Fitting a nanobody to a DUF3791 domain-containing protein

The starting design is a 125-residue nanobody that sits against a helical surface of a DUF3791 domain-containing protein from Prevotellaceae. All structures and binding outcomes here are computed predictions, not measurements.

Target sequence: MDAKLKDMAEYIVIAIHEFAKRHQLEEEQAYRYLNHYKAIDFLENQYDVAHTQSFDDIIEGLTALCQRHGGALV

Starting nanobody: QVQLQESGGGLVQAGGSLRLSCTTSGFKDLFAVLSWFRQAPGEEREFVGEIEFFLSDTRYADSVKGRFTISRDNAKNTFYLQMNSLKTEDTAVYYCARGNVYNGDPSRLENYDPWGQGTQVTVSS

Structure prediction before any mutation:
């Protein structure tokens, strides 16, 4: 496995976990919500910039982004 | 420091088309939007439309919906405003500006920084 692909996959798993924790969800629920709003694709496409920021900032941004597209979580 | 520069303005006859460009010097904001505004003489700046960086989703003011299209070219750090079926009422200085996904009301000008210097569009009858 390409080392970058492995690092990106681990980052996304952690991001899902942190999002679930922030919103008091099961990890599967957080994954389904984020995936529905294309946030997983976003993290993959923007990995080079995203992983240099704190998870607090990333989760706040993802929350706002999903909400902008109709998501209920705040 | 992010800088924005509009280009592509000019004189065009009603019913015509024009494409504006907004070039950025280095956009690294994950949660940004790029918005177009316009200002006619003696009027306040009004929202025209915007594109968010996430999914390139767009929204438009009712007055331009169906006639104007916003797009981006990531390779060139450039955003476009394609203006079709132009009317004399579209005559204005057009600006691009950076906003973010947290701004729920696109008409609040204080939520945009930076702004470009503007490009004149004149639609003659």
């Amino acid at each position: 496995m390409d080392a970058k692909l492995k690092d990106m996959a681990e980052y996304i798993v952690i991001a899902i976990h942190e999002f679930a924790k922030r919103h008091q969800l099961e990890e599967e629920q957080a994954y389904r919500y984020l995936n529905h709003y294309k946030a997983i694709d976003f993290l993959e496409n923007q990995y080079d910039v995203a992983h240099t920021q704190s998870f607090d900032d990333i989760i706040e941004g993802l929350t706002a982004l999903c909400q902008r597209h109709g998501g209920a979580l705040v | 420091q992010v800088q924005l520069q509009e280009s592509g303005g000019g004189l065009v006859q009603a019913g015509g088309s024009l494409r504006l460009s907004c070039t950025t010097s280095g956009f690294k904001d994950l949660f940004a939007v790029l918005s177009w505004f316009r200002q006619a003489p003696g009027e306040e700046r009004e929202f025209v439309g915007e594109i968010e960086f996430f999914l390139s989703d767009t929204r438009y003011a009712d007055s331009v919906k169906g006639r104007f299209t916003i797009s981006r070219d990531n390779a060139k750090n450039t955003f476009y405003l394609q203006m079709n079926s132009l009317k004399t009422e579209d005559t204005a200085v057009y600006y691009c500006a950076r906003g973010n996904v947290y701004n729920g009301d696109p008409s609040r000008l204080e939520n945009y920084d930076p702004w470009g210097q503007g490009t004149q569009v004149t639609v003659s009858s």

Numbering runs sequentially along each chain, without an antibody scheme. In the binder's CDR1 loop, Leu30 rests on target Phe42, Gln46, Val49 and Ala50, and Phe31 on target Phe42, Gly61 and Leu62. In CDR2, Glu50 forms a salt bridge with target Arg68, Glu52 hydrogen-bonds to target His69, and Phe54 covers a patch including target Phe42 and Leu65. From CDR3, Val101 and Tyr102 meet around target Ala64.

Each step edits the parent sequence, meaning the best design so far, and is judged against it. Only improvements are carried forward.

Step 1. Is F31L with F54Y a gain-of-affinity pair of edits?

Prediction: No, it sharply reduces modelled affinity. Both binder phenylalanines lean on target Phe42 in the parent, and the variant has no reliable placement. Leucine may underfill the space at position 31, or the new hydroxyl at 54 may fit poorly, but the two effects cannot be separated.

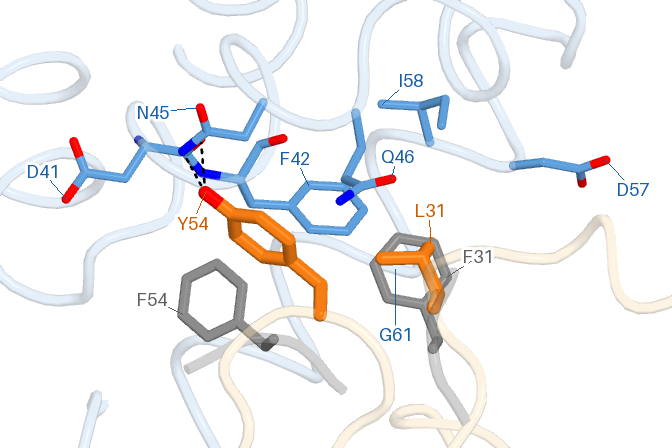
F31L and F54Y near target Phe42, Gln46 and Gly61, with old side chains gray, new ones orange and target residues blue. Dashes in these pictures mark polar contacts in a single prediction; the text counts only contacts that most of the models share.

Step 2. Should I prioritize L55I with V101F when choosing which binders to make?

Prediction: No, deprioritize it; expected binding falls. In the parent, binder Leu55 touches target Lys38, and binder Val101 lies against target Ala64 and Arg68. How the variant docks is uncertain. A phenyl ring may be too bulky for the valine's place, though the altered branching at 55 could also matter.

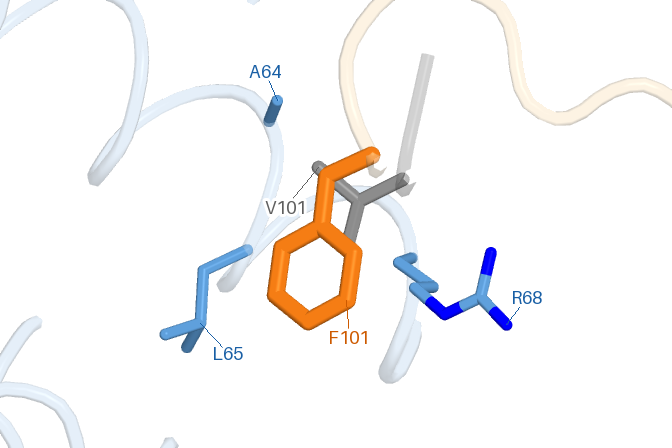
V101F beside target Ala64, Leu65 and Arg68.

Step 3. True or false: K28R with E52R strengthens binding to the target.

Prediction: False; computed binding gets much weaker. Binder Lys28 only grazes target Val49 in the parent, while binder Glu52 hydrogen-bonds to target His69. No convincing complex emerges after the edits. One plausible cause is repulsion, since Arg52 would bring a positive charge near target Arg68.

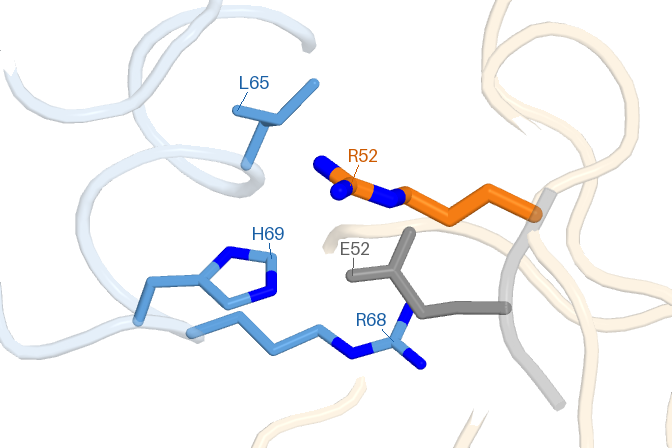
E52R with target Leu65, Arg68 and His69.

Step 4. Explain whether the variant with L30W and V101W gains or loses affinity compared with the parent sequence.

Prediction: It loses a great deal of modelled affinity. Binder Leu30 originally nestles against target Phe42 and Val49, and binder Val101 against target Ala64 and Arg68. Tryptophan is far larger than either, so crowding is a reasonable guess, but there is no dependable arrangement to inspect.

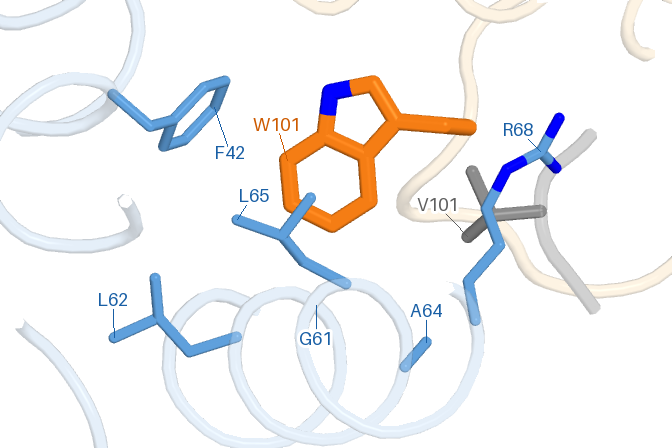
V101W among target residues including Ala64, Leu65 and Arg68.

Step 5. True or false: the variant with F31L and D57I binds less tightly than the parent sequence does.

Prediction: True, it is expected to bind far less tightly. The edits remove the binder ring lying over target Gly61 and the aspartate touching target His69, and the new contacts are unresolved. F31L has now fared badly with two different partners, which casts suspicion on it without isolating it.

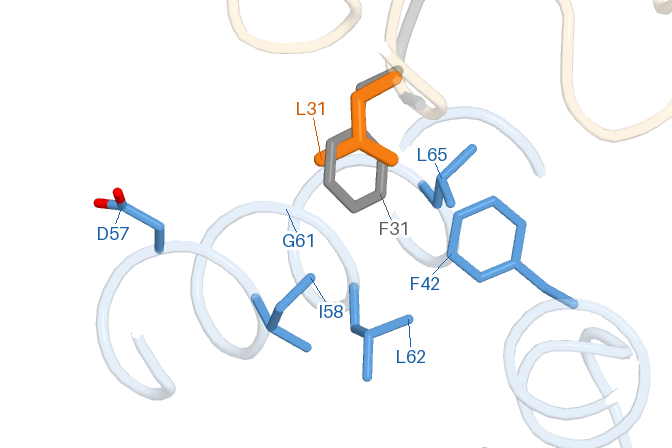
F31L facing target Phe42, Gly61 and Leu62.

Step 6. Is binding diminished in the variant with F31V and Y102F?

Prediction: Yes, predicted binding is greatly diminished. Binder Phe31 and Tyr102 both cover target Gly61 in the parent, whereas the variant finds no clear seat. Position 102 loses only a hydroxyl, but 31 loses its whole ring. Glycine leaves a hollow on a helix, and valine may be too short to fill it.

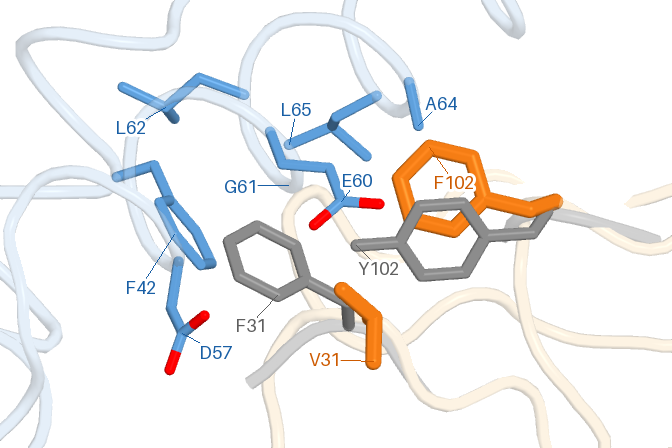
F31V and Y102F overlaid on the parent's pose, near target Phe42, Gly61 and Ala64.

Step 7. Is F54W a gain-of-affinity edit?

Prediction: No, modelled affinity is about unchanged. Binder Phe54 contacts target Tyr37, Lys38, Ala39, Phe42 and Leu65, while Trp54 lies on target Phe42 and Gln46. Binder Phe31 also loses touch with target Leu62. So much change for so little effect suggests that the original patch under position 54 is dispensable. Phe54 stays.

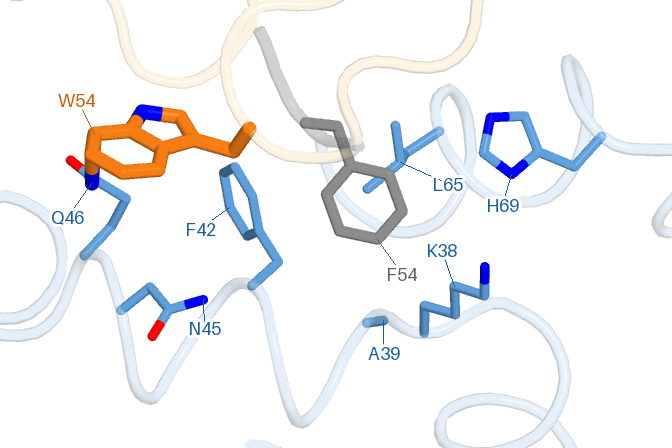
F54W with target Lys38, Phe42, Gln46 and Leu65.

Step 8. Should I prioritize V101Y when choosing which binders to make?

Prediction: No, deprioritize it; computed binding falls. The fit of binder Val101 against target Ala64 and Arg68 gives way to an uncertain docking. This lone edit supports the idea, raised by the phenylalanine and tryptophan variants, that the site has little room for a ring.

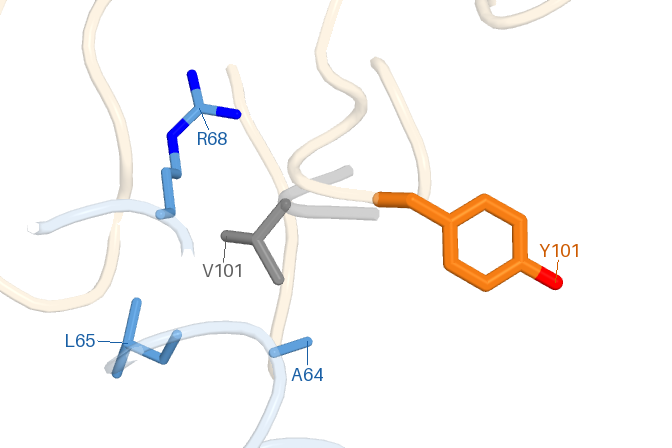
V101Y superimposed on the parent's pose, beside target Ala64, Leu65 and Arg68.

Step 9. True or false: F31W with L55E strengthens binding to the target.

Prediction: True, predicted binding improves. Binder Trp31 keeps the contacts with target Phe42, Gly61 and Leu62, reaches Ile58 and Leu65, and hydrogen-bonds to Gln53. Binder position 55 moves from target Lys38 to Phe42, while binder Phe54 leaves target Phe42 and Leu65 for Gln46. The broad indole probably fills the hollow over the glycine more fully, although Glu55 may share the credit. Both edits enter the parent sequence.

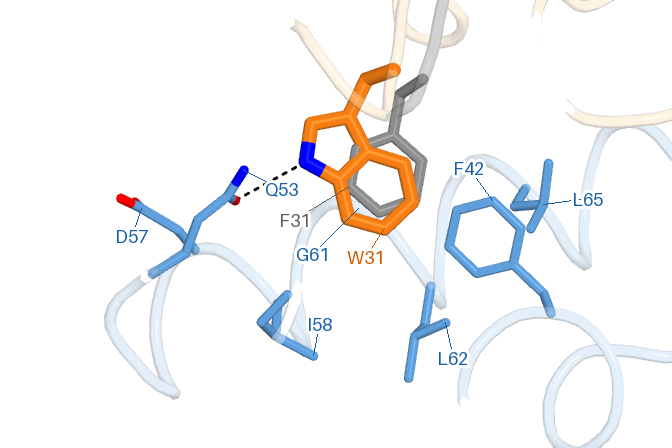
F31W among target Phe42, Gln53, Ile58, Gly61, Leu62 and Leu65.

Step 10. Explain whether the variant with W31T and F54S gains or loses affinity compared with the parent sequence.

Prediction: It loses heavily in expected affinity. Small polar side chains replace binder Trp31, which spans the hollow at target Gly61, and binder Phe54, which touches target Gln46. The variant cannot be placed with confidence, plausibly because too much buried nonpolar surface is gone.

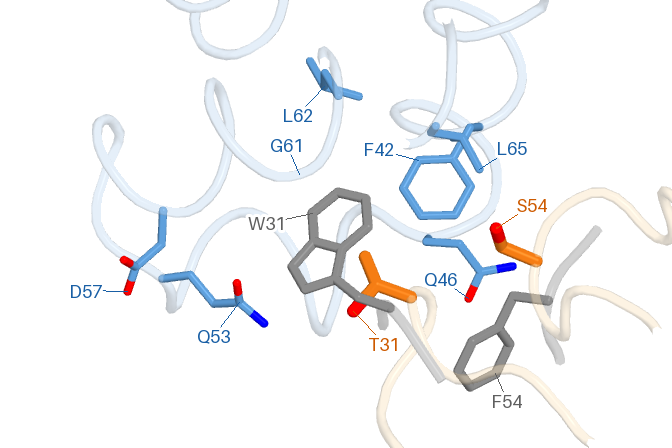
W31T and F54S laid over the parent's pose, with target Phe42, Gln46 and Gly61.

Step 11. True or false: the variant with L30H and V101S binds less tightly than the parent sequence does.

Prediction: True, its modelled binding is far weaker. Binder Leu30, on target Phe42 and Val49, and binder Val101, by target Ala64, both become polar, and no trustworthy complex results. Together with step 4, this hints that one or both sites need a moderately sized nonpolar side chain.

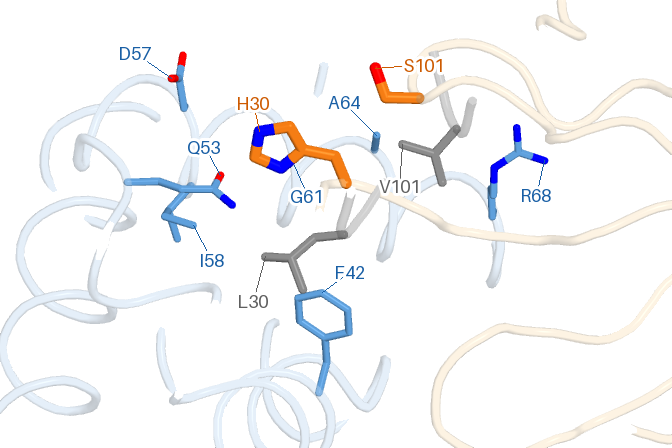
L30H and V101S with target Phe42, Gln53, Ala64 and Arg68.

Step 12. Is binding diminished in the variant with D57Y and Y102K?

Prediction: No; computed binding is enhanced. Where binder Asp57 touches only target His69, Tyr57 also lies against target Arg68 and hydrogen-bonds to its backbone. Binder Lys102 keeps the tyrosine's contacts with target Glu60, Gly61 and Ala64 but gives up a hydrogen bond to the Gly61 backbone, and binder Val101 slips off target Ala64. Wider packing at 57, a positive charge near target Glu60, or both may outweigh those losses. The two edits are carried forward.

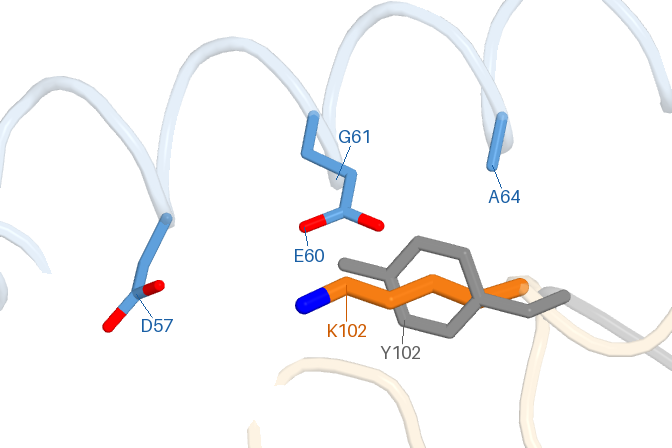
Y102K near target Asp57, Glu60, Gly61 and Ala64.

Step 13. Is E52F a gain-of-affinity edit?

Prediction: No, predicted affinity is essentially unchanged. Binder position 52 trades its hydrogen bond and packing with target His69 for contact with target Leu65 and Arg68. Elsewhere, binder Glu55 hydrogen-bonds to that histidine, binder Phe54 gains a backbone hydrogen bond with target Gln46, and binder Val101 regains target Ala64. Gains and losses appear to cancel, and Glu52 stays.

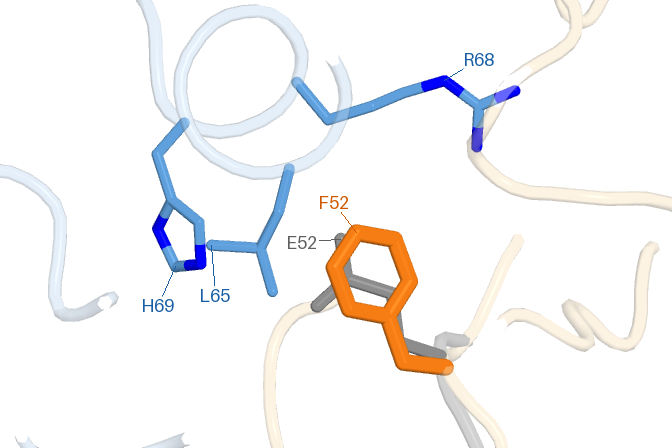
E52F beside target Leu65, Arg68 and His69.

Step 14. Should I prioritize W31P with N100R when choosing which binders to make?

Prediction: No, deprioritize it; expected binding falls steeply. In the parent, binder Trp31 covers target Phe42, Ile58, Gly61 and Leu62, and binder Asn100 has a backbone hydrogen bond with target Arg68. The variant's position is unresolved. Proline removes the indole and may distort the loop, while the new arginine could repel target Arg68.

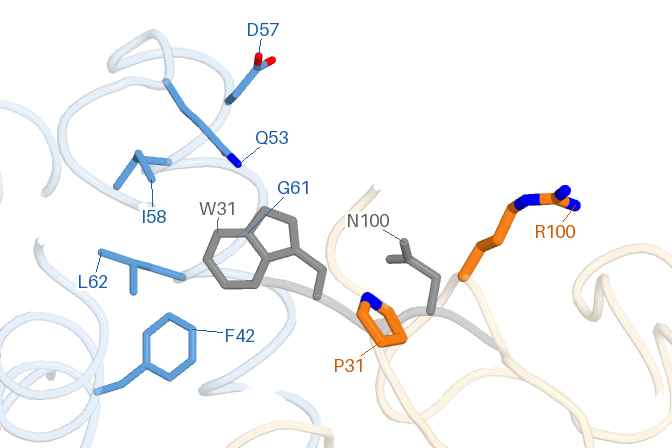
W31P and N100R mapped onto the parent's pose, with target Phe42, Ile58, Gly61 and Leu62.

Step 15. True or false: E50D with P106I strengthens binding to the target.

Prediction: True, modelled binding improves. Binder Asp50 preserves the salt bridge to target Arg68, and position 106 has no lasting target contact before or after. Target Arg68 gains packing from binder Glu52 and Arg59 and a backbone hydrogen bond with binder Tyr57. The shorter acid may draw the arginine closer to CDR2, though replacing the proline could help indirectly. Both edits are kept.

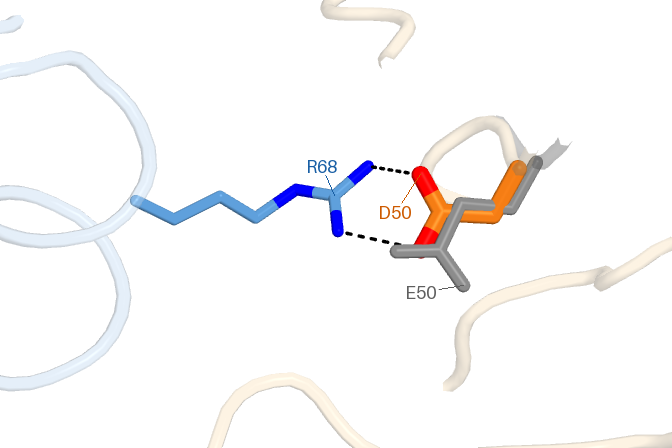
E50D next to target Arg68.

Step 16. Explain whether the W31Y variant gains or loses affinity compared with the parent sequence.

Prediction: It loses computed affinity. Binder Tyr31 retains target Phe42 and Gly61 but misses Ile58 and Leu62. Binder Lys102 also loses target Gly61, and new contacts from binder Val101 to target Ala64 and Leu65 do not make up the difference. This single edit shows that tryptophan itself matters, probably because its fused rings span more of the hollow.

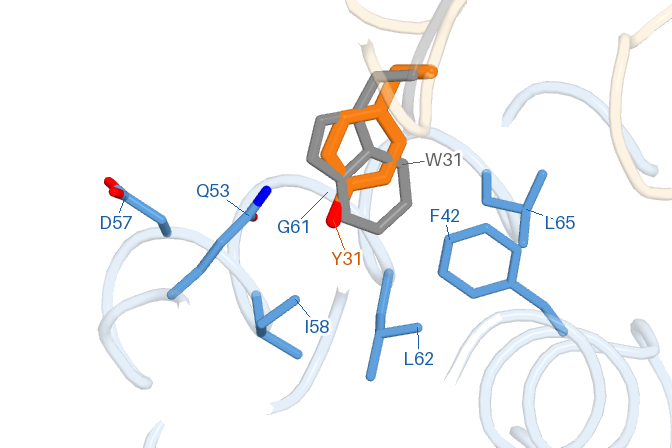
W31Y facing target Phe42, Ile58, Gly61 and Leu62.

Step 17. True or false: the F53A variant binds less tightly than the parent sequence does.

Prediction: False; it is predicted to bind more tightly. Neither Phe53 nor Ala53 of the binder touches the target consistently, so direct contacts do not explain the gain. Nearby binder Glu55 acquires a hydrogen bond to target Asn45, perhaps because the loop settles differently without the ring. The edit is kept.

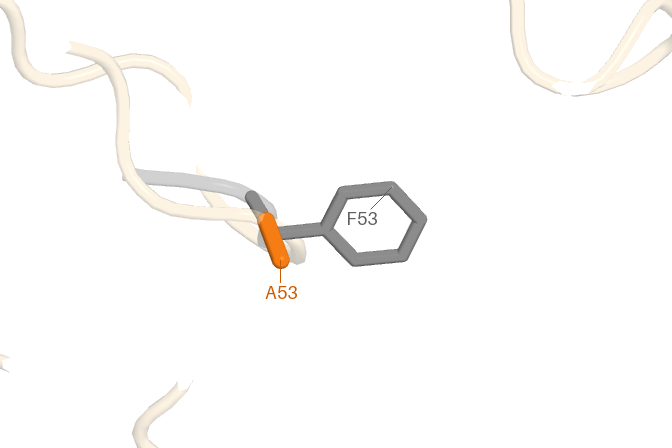
F53A, with no target residue near enough to be drawn.

The best design overall is the one from step 17, carrying F31W, E50D, F53A, L55E, D57Y, Y102K and P106I. Its predicted binding is far better than the starting design's, and its interface is modelled with confidence.

Final nanobody: QVQLQESGGGLVQAGGSLRLSCTTSGFKDLWAVLSWFRQAPGEEREFVGDIEAFESYTRYADSVKGRFTISRDNAKNTFYLQMNSLKTEDTAVYYCARGNVKNGDISRLENYDPWGQGTQVTVSS

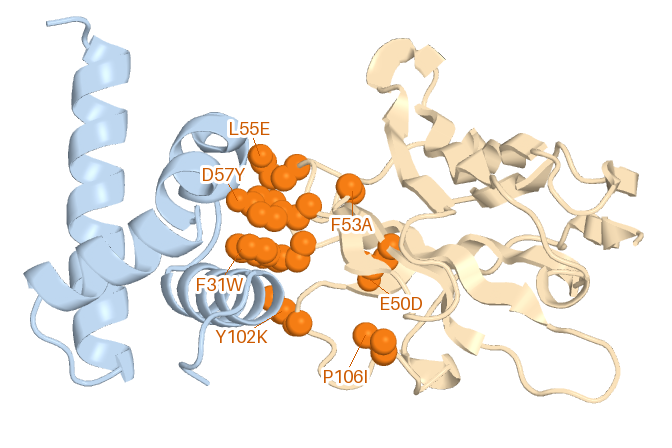
The whole final complex, with the target pale blue, the binder pale orange and side chains that differ from the start as orange spheres.

The predictions favor a binder that fills the hollow formed by target Phe42, Ile58, Gly61 and Leu62 with tryptophan at position 31. Moderately sized nonpolar residues accompany it: binder Leu30 by target Phe42 and Val49, and binder Val101 on target Ala64 and Leu65.

They also favor surrounding target Arg68 and His69 with binder Asp50, Glu52 and Tyr57, although phenylalanine does about as well at 52. At the edges, binder Glu55 hydrogen-bonds to target Asn45 and Gln46, and binder Lys102 lies by target Glu60. The choices at 50, 55, 57 and 102 come from paired edits, so their separate worth is uncertain. Binder position 53 does better with alanine than phenylalanine, and 54 tolerates phenylalanine or tryptophan.

The predictions argue most directly against a smaller side chain at binder position 31 and an aromatic ring at 101. On the weaker evidence of paired edits, they also disfavor bulky or polar replacements at 30, serine at 54 or 101, and arginine at 52 or 100, close to the target's own Arg68.